# Minibinder substitutions against a mannitol-specific enzyme IIA

The target is the mannitol-specific phosphotransferase enzyme IIA component from Clostridiaceae bacterium.

Target sequence: MKPVLSAENVRLNQSFTNKQDAIIASGTVLVENGYVNPEYIQKMLEREEIVSTYIGNGIAIPHSTEGGTSEIIESGVSVLIVPDGVPFGDESAKVLFGIAGKDGSHLDILSAIAIFCSEQENVDRLLEVTEPQQAVDMISEYLE

Starting binder: MQTAAEIERELLRRARAYGPAVERFLRRVVEVEAALDPDSPEFHRFLELLLRRFIRVVERKAQ

Computed backbone of the complex, before any changes:
């Protein structure tokens, strides 16, 4: 069974000039690691344009509407650390959590990430990791 | 069965008691997800999961 989050889903030291490229990169990690079909990326982009998935504290959570669920192979989360930030409107995202949840599991994943990020200390520690596994360890406590 | 509005009110009341910055963040999270369809069973379920996790993880850690 493929884990929802592993070190291979984490990308440190990313840089983007616009949110579309950041969302594409976030979804590409999910594609490359077998969580979603490539068409899921377009669904993530479409969802962002309805109402932004930037949720505060430097965090964006790109995911799809229900229309993208047919593109999900396995539940998974990508984590992109963007130290210099990427514009989401007037805000700046420093972490992107790309989310795909099979069979309705996206709500569990989304709520866990939201609670993790609600504490600024957690976000600050996440931004300081030097190895992908450190991010996995922090976040996985909230996924259980 | 609590309504979505009742769950949201309880979540934000608890978040405010814990800290105003946590309340502001969770209010934003709720607003972002509500904008899709605030009357959907999915949004109602999301609020339930947020409240349960807040209690289990955040409040329990503070005890």
């Amino acid at each position: 069974m493929k884990p929802v989050l592993s070190a291979e889903n984490v990308r440190l030291n990313q840089s983007f000039t616009n949110k579309q490229d950041a969302i594409i990169a976030s979804g590409t990690v999910l594609v490359e690691n077998g969580y979603v079909n490539p068409e899921y990326i377009q669904k993530m982009l479409e969802r962002e344009e309805i109402v932004s998935t930037y949720i505060g504290n430097g965090i964006a959570i790109p995911h799809s509407t229900e229309g993208g669920t047919s593109e999900i192979i396995e539940s998974g989360v990508s984590v992109l650390i963007v130290p210099d930030g990427v514009p989401f409107g007037d805000e700046s995202a420093k972490v992107l959590f790309g989310i795909a949840g099979k069979d309705g599991s996206h709500l569990d994943i989304l709520s866990a990430i939201a609670i993790f990020c609600s504490e600024q200390e957690n976000v600050d520690r996440l931004l300081e990791v030097t190895e992908p596994q450190q991010a996995v360890d922090m976040i996985s406590e909230y996924l259980e | 069965m609590q309504t979505a509005a009742e769950i949201e009110r309880e979540l934000l009341r608890r978040a405010r008691a814990y800290g105003p910055a946590v309340e502001r963040f969770l209010r934003r999270v709720v607003e972002v997800e509500a904008a899709l369809d605030p009357d959907s069973p999915e949004f109602h379920r999301f609020l339930e999961l947020l409240l349960r996790r807040f209690i289990r993880v955040v409040e329990r850690k503070a005890q």

All structures and binding effects described here are computed, and none are measured.

## Around target Ile115

Trial 1 puts Phe54Arg and Arg56Met into the binder's third helix, and the variant is predicted to perform on par with the starting design. Arg54 still rests against target Ile115 and adds a salt bridge to target Glu119. Met56 gives up a hydrogen bond to the backbone of target Glu144, and binder Tyr18 loses its bond to Glu119. Gains and losses may cancel, and the starting design remains the current lead.

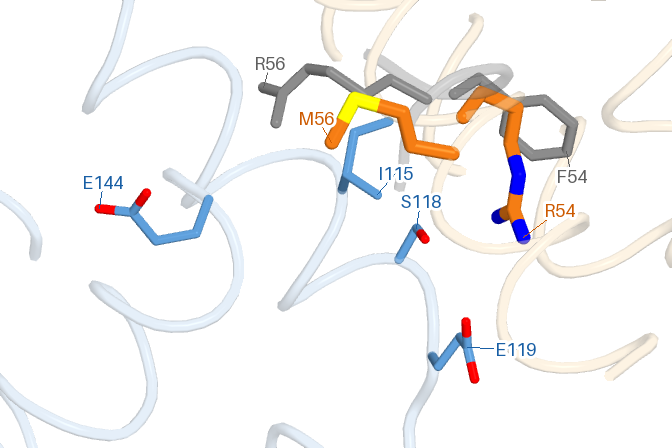
Phe54Arg and Arg56Met near target Ile115, Glu119 and Glu144, with old side chains gray, new ones orange and target residues blue. Only one of the repeated predictions is pictured each time, with dashes for its possible hydrogen bonds; a bond that most other predictions lack is treated as absent in the text.

Trial 2 evaluates Leu50Phe with Val57Ile, which hurts predicted binding. Both larger side chains reach further, Phe50 to target Ala114 and Ile57 to target Ile115. However, binder Leu26 loses its packing on target Ile115 and Ser118, and binder Tyr18 again lets go of target Glu119. The added bulk may crowd out existing contacts, and the pair is dropped.

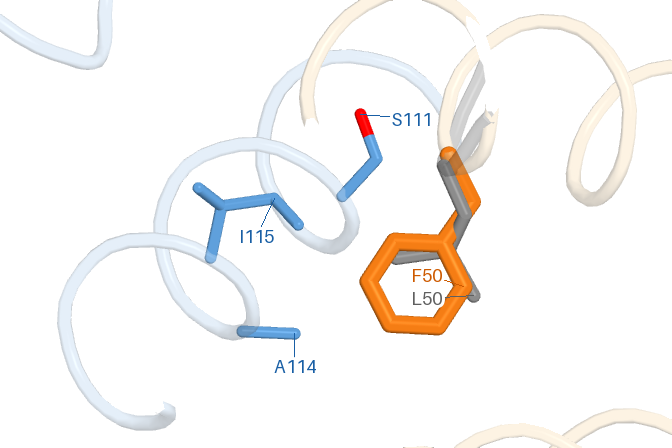
Leu50Phe beside target Ser111, Ala114 and Ile115.

Trial 3, Leu26Arg with Leu49Phe, is a large predicted setback and is discarded. The variant has no reliable placement on the target. In the current lead, Leu26 on the second helix covers target Ile115 and Ser118, while Leu49 lies against target Leu107 and Asp108. Burying a charge at 26 is plausibly costly, though the ring at 49 could contribute.

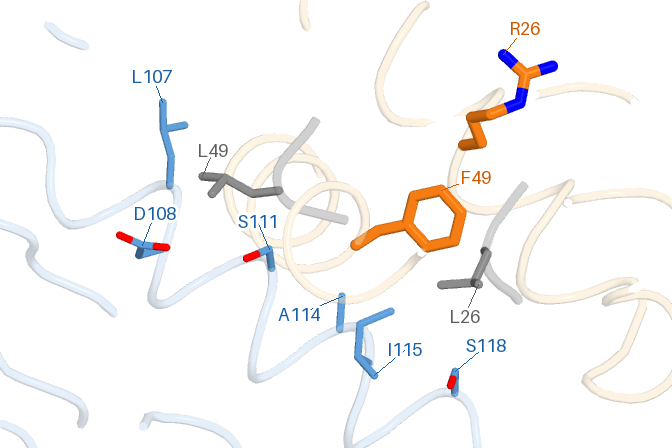
Leu49Phe and Leu26Arg overlaid on the current lead's pose, near target Leu107, Asp108, Ile115 and Ser118.

With Leu26Glu and Glu42Leu in trial 4, affinity will probably fall sharply, so neither is kept. Again the bound arrangement is uncertain. Binder Glu42 only grazes target Leu107, so suspicion falls on the loss of Leu26. Charges of both signs have now fared badly there, which suggests a need for a nonpolar side chain, although neither is tested alone.

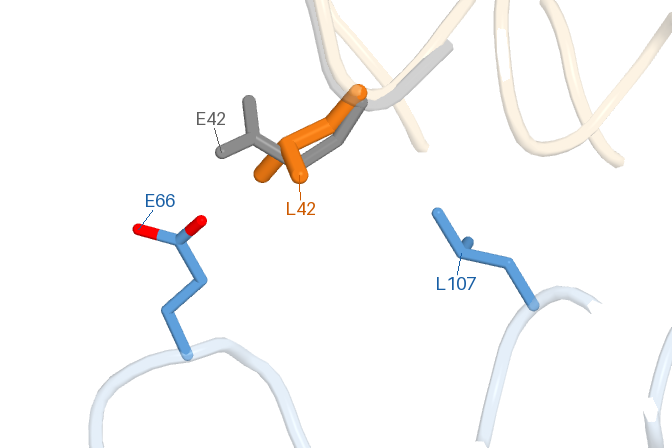
Glu42Leu near target Glu66 and Leu107.

## The target's Ile55 loop and the helix at Ser111

Given Gln2Arg and Val32Thr, trial 5 is expected to equal the current lead, which stays in place. Binder position 2 has no lasting contact either way. Val32 packs against target Ile55, whereas the similarly shaped but more polar Thr32 only brushes it and its loop neighbours. Binder Arg28 gains packing on target Tyr54 and a salt bridge to target Glu91, which may compensate.

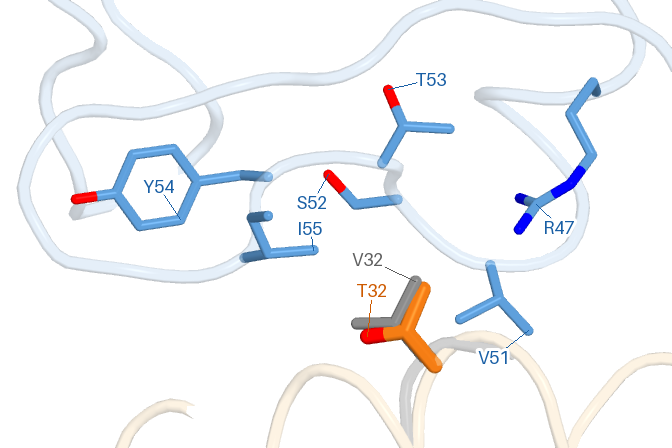
Val32Thr beside target Val51, Ser52, Tyr54 and Ile55.

Bearing Leu50Lys and Arg53Lys, the trial 6 binder is predicted to bind far less strongly and is set aside. No dependable complex emerges. Lys50 puts a charge where leucine covers target Ser111 and Ile115. Lys53 replaces an arginine that forms a salt bridge with target Asp108 and hydrogen bonds to target Ser111 and the backbones of Asp108 and Tyr142. Either change could be costly.

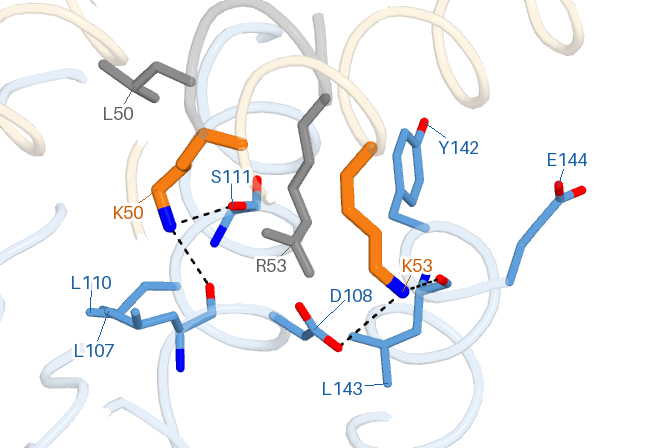
Arg53Lys and Leu50Lys near target Asp108, Ser111 and Tyr142.

Trial 7 pairs Phe25Met with Arg53Lys, and the variant is modelled to perform worse than the current lead, so it goes no further. Met25 keeps most of the ring's contacts, from target Ile55 across to Ser118, but misses target Ala114. Lys53 retains the bond to target Tyr142 but loses those to Asp108 and Ser111, probably because a single amine cannot span the partners that arginine's branched tip does. This variant still docks, which implicates Lys50 in the previous trial's larger loss.

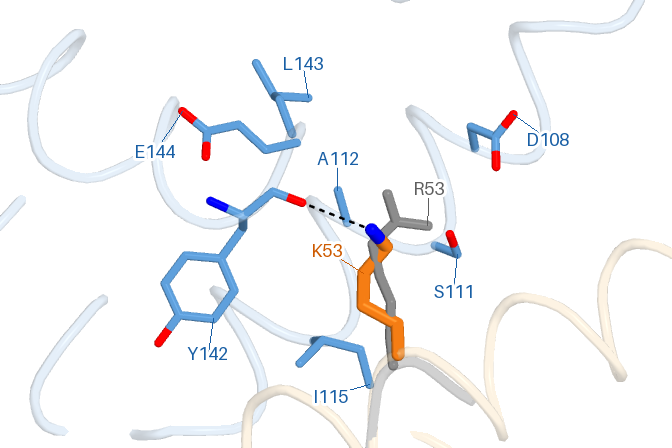
Arg53Lys among target Asp108, Ser111, Ile115 and Tyr142.

Trial 8 evaluates Leu36Phe and Leu49Val, which together reduce predicted binding and are not kept. Phe36, in the loop after the second helix, keeps target Arg47 and Ile50 and adds Thr65. The shorter Val49 retains target Asp108 but trades Leu107 for Ser111. Losing that hydrophobic partner may outweigh the new contacts, although the ring may also fit poorly.

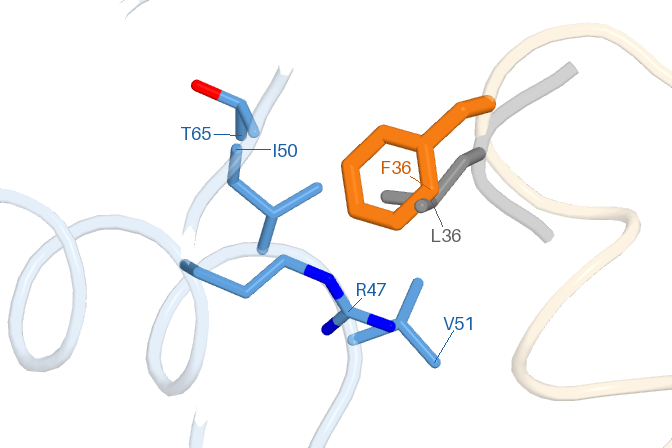
Leu36Phe beside target Arg47, Ile50 and Thr65.

Trial 9, Glu23Ala with Arg28Met, is a predicted improvement and becomes the current lead. Both sit on the second helix, where position 23 has no regular target partner. Met28 keeps arginine's packing on target Ile55 but cannot donate its hydrogen bond to the backbone of target Tyr54. Elsewhere, binder Val32 reaches target Ile61, while binder Glu33 loses its salt bridge to target Arg47. These contacts do not clearly explain the gain. Alanine's preference for helices might help, but neither substitution can be credited alone.

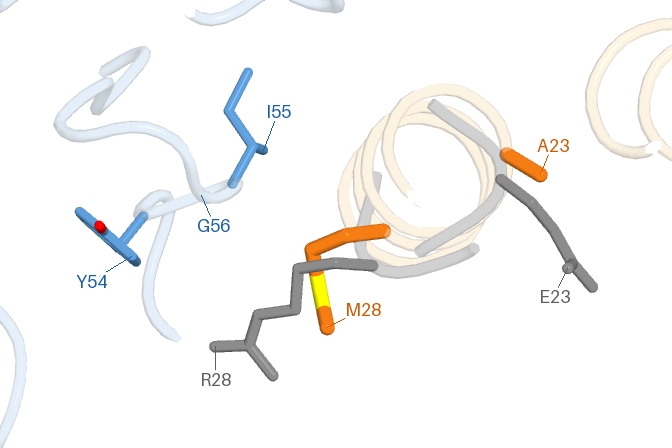
Arg28Met and Glu23Ala, with target Tyr54, Ile55 and Gly56.

With Leu36Ala and Leu50His in trial 10, affinity will probably drop steeply, and the pair is abandoned. The variant cannot be placed with confidence. Binder Leu36 makes only glancing contact in the current lead, so the likelier cause is the polar histidine facing target Ser111 and Ile115. Variants with phenylalanine, lysine or histidine at 50 have all fallen behind, suggesting that both leucine's size and its nonpolar character matter.

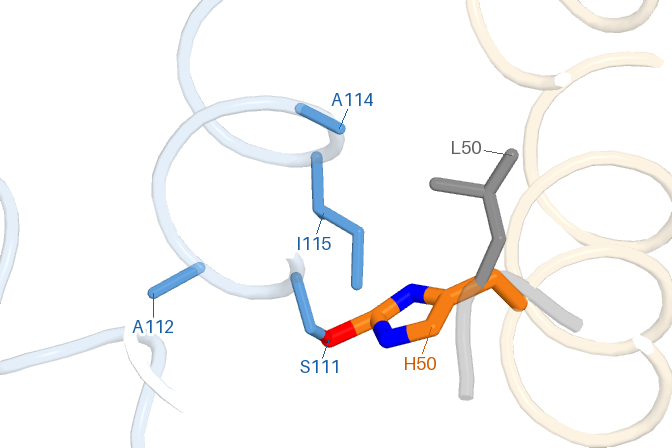
Leu50His beside target Ser111, Ala114 and Ile115.

Given Met28Tyr and Leu36Phe, trial 11 is expected to fall short of the current lead, which is retained. Tyr28 packs on target Ile55 as methionine does, and Phe36 makes firmer contact than leucine, against target Arg47, Ile50 and Thr65. Binder Arg53 loses packing on target Ser111, but little else accounts for the decline. Phe36 now appears in two variants predicted to be weaker, though never alone.

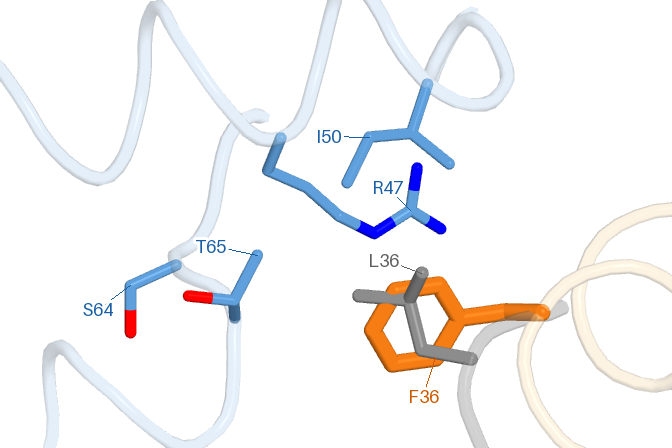
Leu36Phe near target Arg47, Ile50, Ser64 and Thr65.

## Target Glu119 and the C-terminus

Bearing Arg56Asn and Lys61Gln, the trial 12 binder is predicted to bind much less strongly and is not pursued. Asn56 loses arginine's packing and backbone hydrogen bond at target Glu144, and Gln61 only skims target Glu119, where lysine forms a salt bridge. Removing both positive charges beside this acidic region plausibly loosens the end of the third helix. Arg56 is replaced without net loss in trial 1, but that variant keeps Lys61 and adds an arginine nearby.

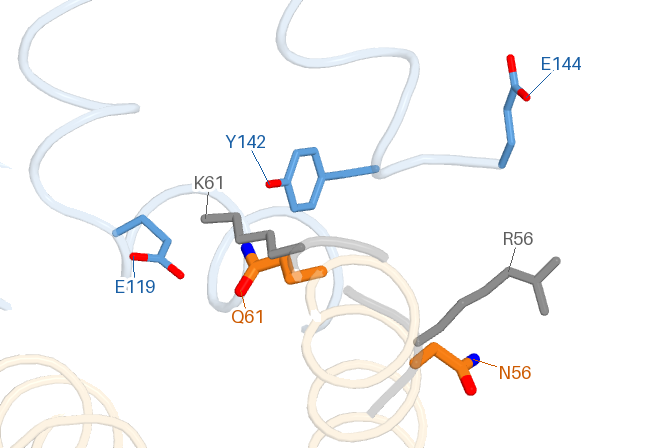
Lys61Gln and Arg56Asn near target Glu119, Tyr142 and Glu144.

Trial 13 introduces Phe54Leu and Val57His, and the variant is predicted to outperform the current lead, which it replaces. Leu54 keeps the contact with target Ile115 using less bulk. His57 preserves valine's packing on target Ile115 and Tyr142 and adds a hydrogen bond to target Glu119, while binder Lys61 loses its salt bridge there. Binder Leu26 also reaches target Ala114, and binder Val32 reaches target Thr53. A ring that both packs and donates a hydrogen bond seems suited to this mixed surface, though the smaller Leu54 may share the credit.

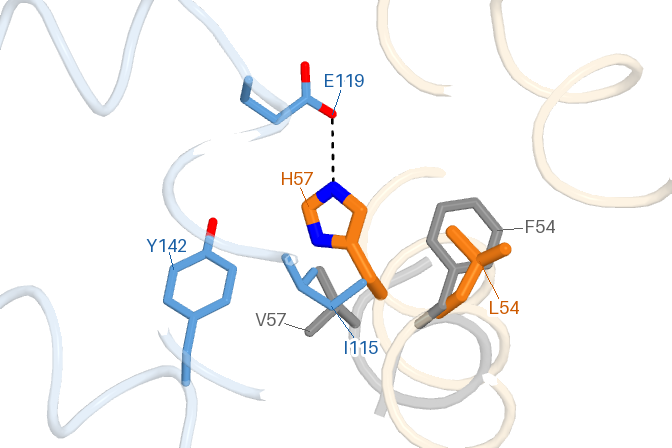
Val57His and Phe54Leu beside target Ile115, Glu119 and Tyr142.

## The rim at target Tyr54 and Ile55

Trial 14 evaluates Gly19Ser with Met28Arg, which neither helps nor hurts predicted binding, leaving the current lead unchanged. Ser19, in a binder loop, makes no lasting contact. Arg28 packs on target Ile55 like methionine, presumably through its aliphatic stem. Binder Glu33 regains its salt bridge to target Arg47, perhaps offsetting binder Val32's lost contacts with target Arg47, Thr53 and Ile61.

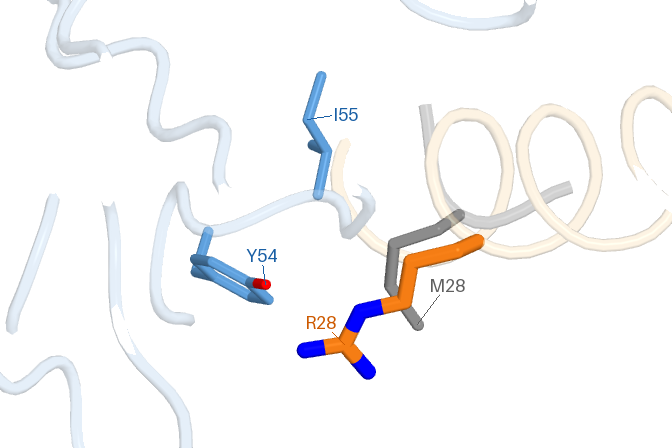
Met28Arg beside target Tyr54 and Ile55.

Trial 15, Met28Arg with Val30Ile, is a neutral change in the predictions and is not adopted. Binder position 30 stays clear of the target, and Arg28 again lies on target Ile55. Binder Val32 slips off target Thr53 and Ile61, and binder Phe46 off target Leu107, with no evident net cost.

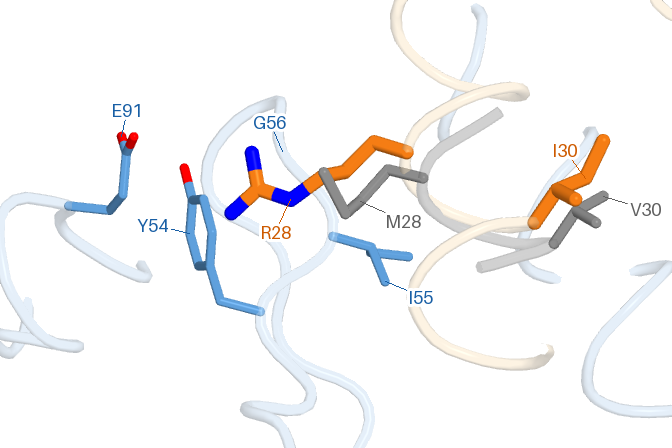
Met28Arg and Val30Ile, with target Tyr54, Ile55 and Glu91.

With Met28Arg and Asp39Asn in trial 16, affinity will probably stay put, and the current lead stands. Binder loop position 39 has no steady partner with or without its charge. Arg28 recovers the hydrogen bond to the backbone of target Tyr54, yet no advantage follows, perhaps because Val32 and Phe46 lose the same packing as in trial 15.

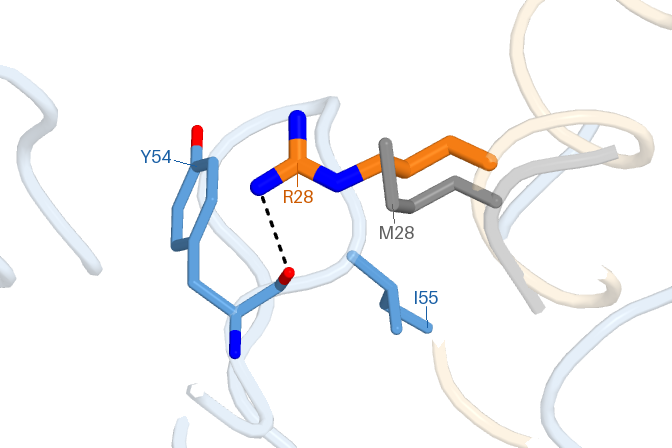
Met28Arg near target Tyr54 and Ile55.

Given Glu8Ala and Met28Arg, trial 17 is expected to match the current lead and is not carried forward. Position 8, on the binder's first helix, does not engage the target. Arg28 keeps target Ile55, and binder Val32 once more loses target Thr53 and Ile61. Since arginine repeatedly returns without a predicted penalty, methionine looks dispensable in this background, and its share of the trial 9 gain remains doubtful.

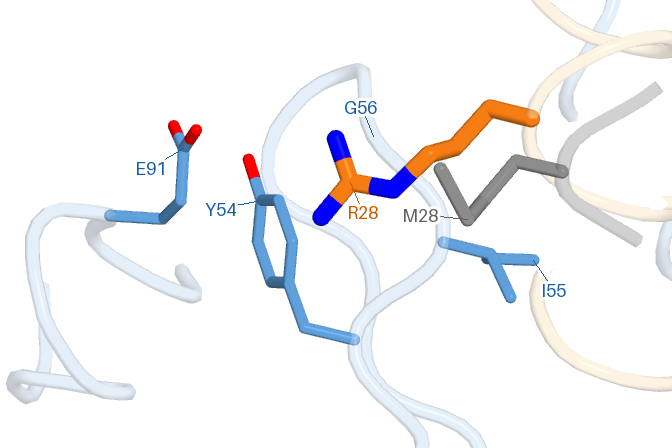
Met28Arg with target Tyr54, Ile55, Gly56 and Glu91.

## The whole interface

The best design is that of trial 13, carrying Glu23Ala, Arg28Met, Phe54Leu and Val57His. It is predicted to bind far better than the starting design, with a confidently modelled interface.

Final binder: MQTAAEIERELLRRARAYGPAVARFLRMVVEVEAALDPDSPEFHRFLELLLRRLIRHVERKAQ

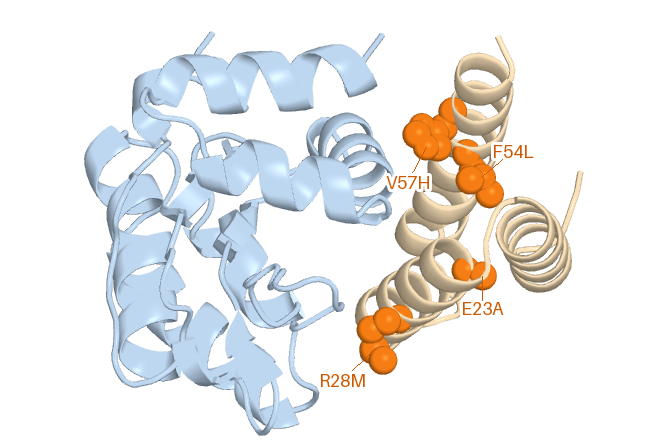
The final complex, with the target pale blue, the binder pale orange and side chains that differ from the start as orange spheres.

Every trial changes two positions, so preferences at single sites are inferences. The predictions favor a closely fitted nonpolar centre: binder Leu26 and Leu50 against target Ile115, Phe25 bridging the target's Ile55 loop and Ser118, and Leu49 on target Leu107. Binder Val29 and Phe46 also pack here but are untested.

Around that centre, the predictions favor Arg53 reaching target Asp108, Ser111 and the Tyr142 backbone, and Leu54 paired with His57, which packs while bonding to target Glu119. Positive charge near the binder's C-terminus also appears useful. In the final model, binder Arg60 bonds to the backbone of target Glu144, and Lys61 pairs with target Glu121. Binder position 28 accepts methionine or arginine against target Ile55.

The changes to avoid, on these predictions, are charge at binder position 26, polar or bulkier residues at 50, lysine at 53, phenylalanine at 36, and removing Arg56 and Lys61 together.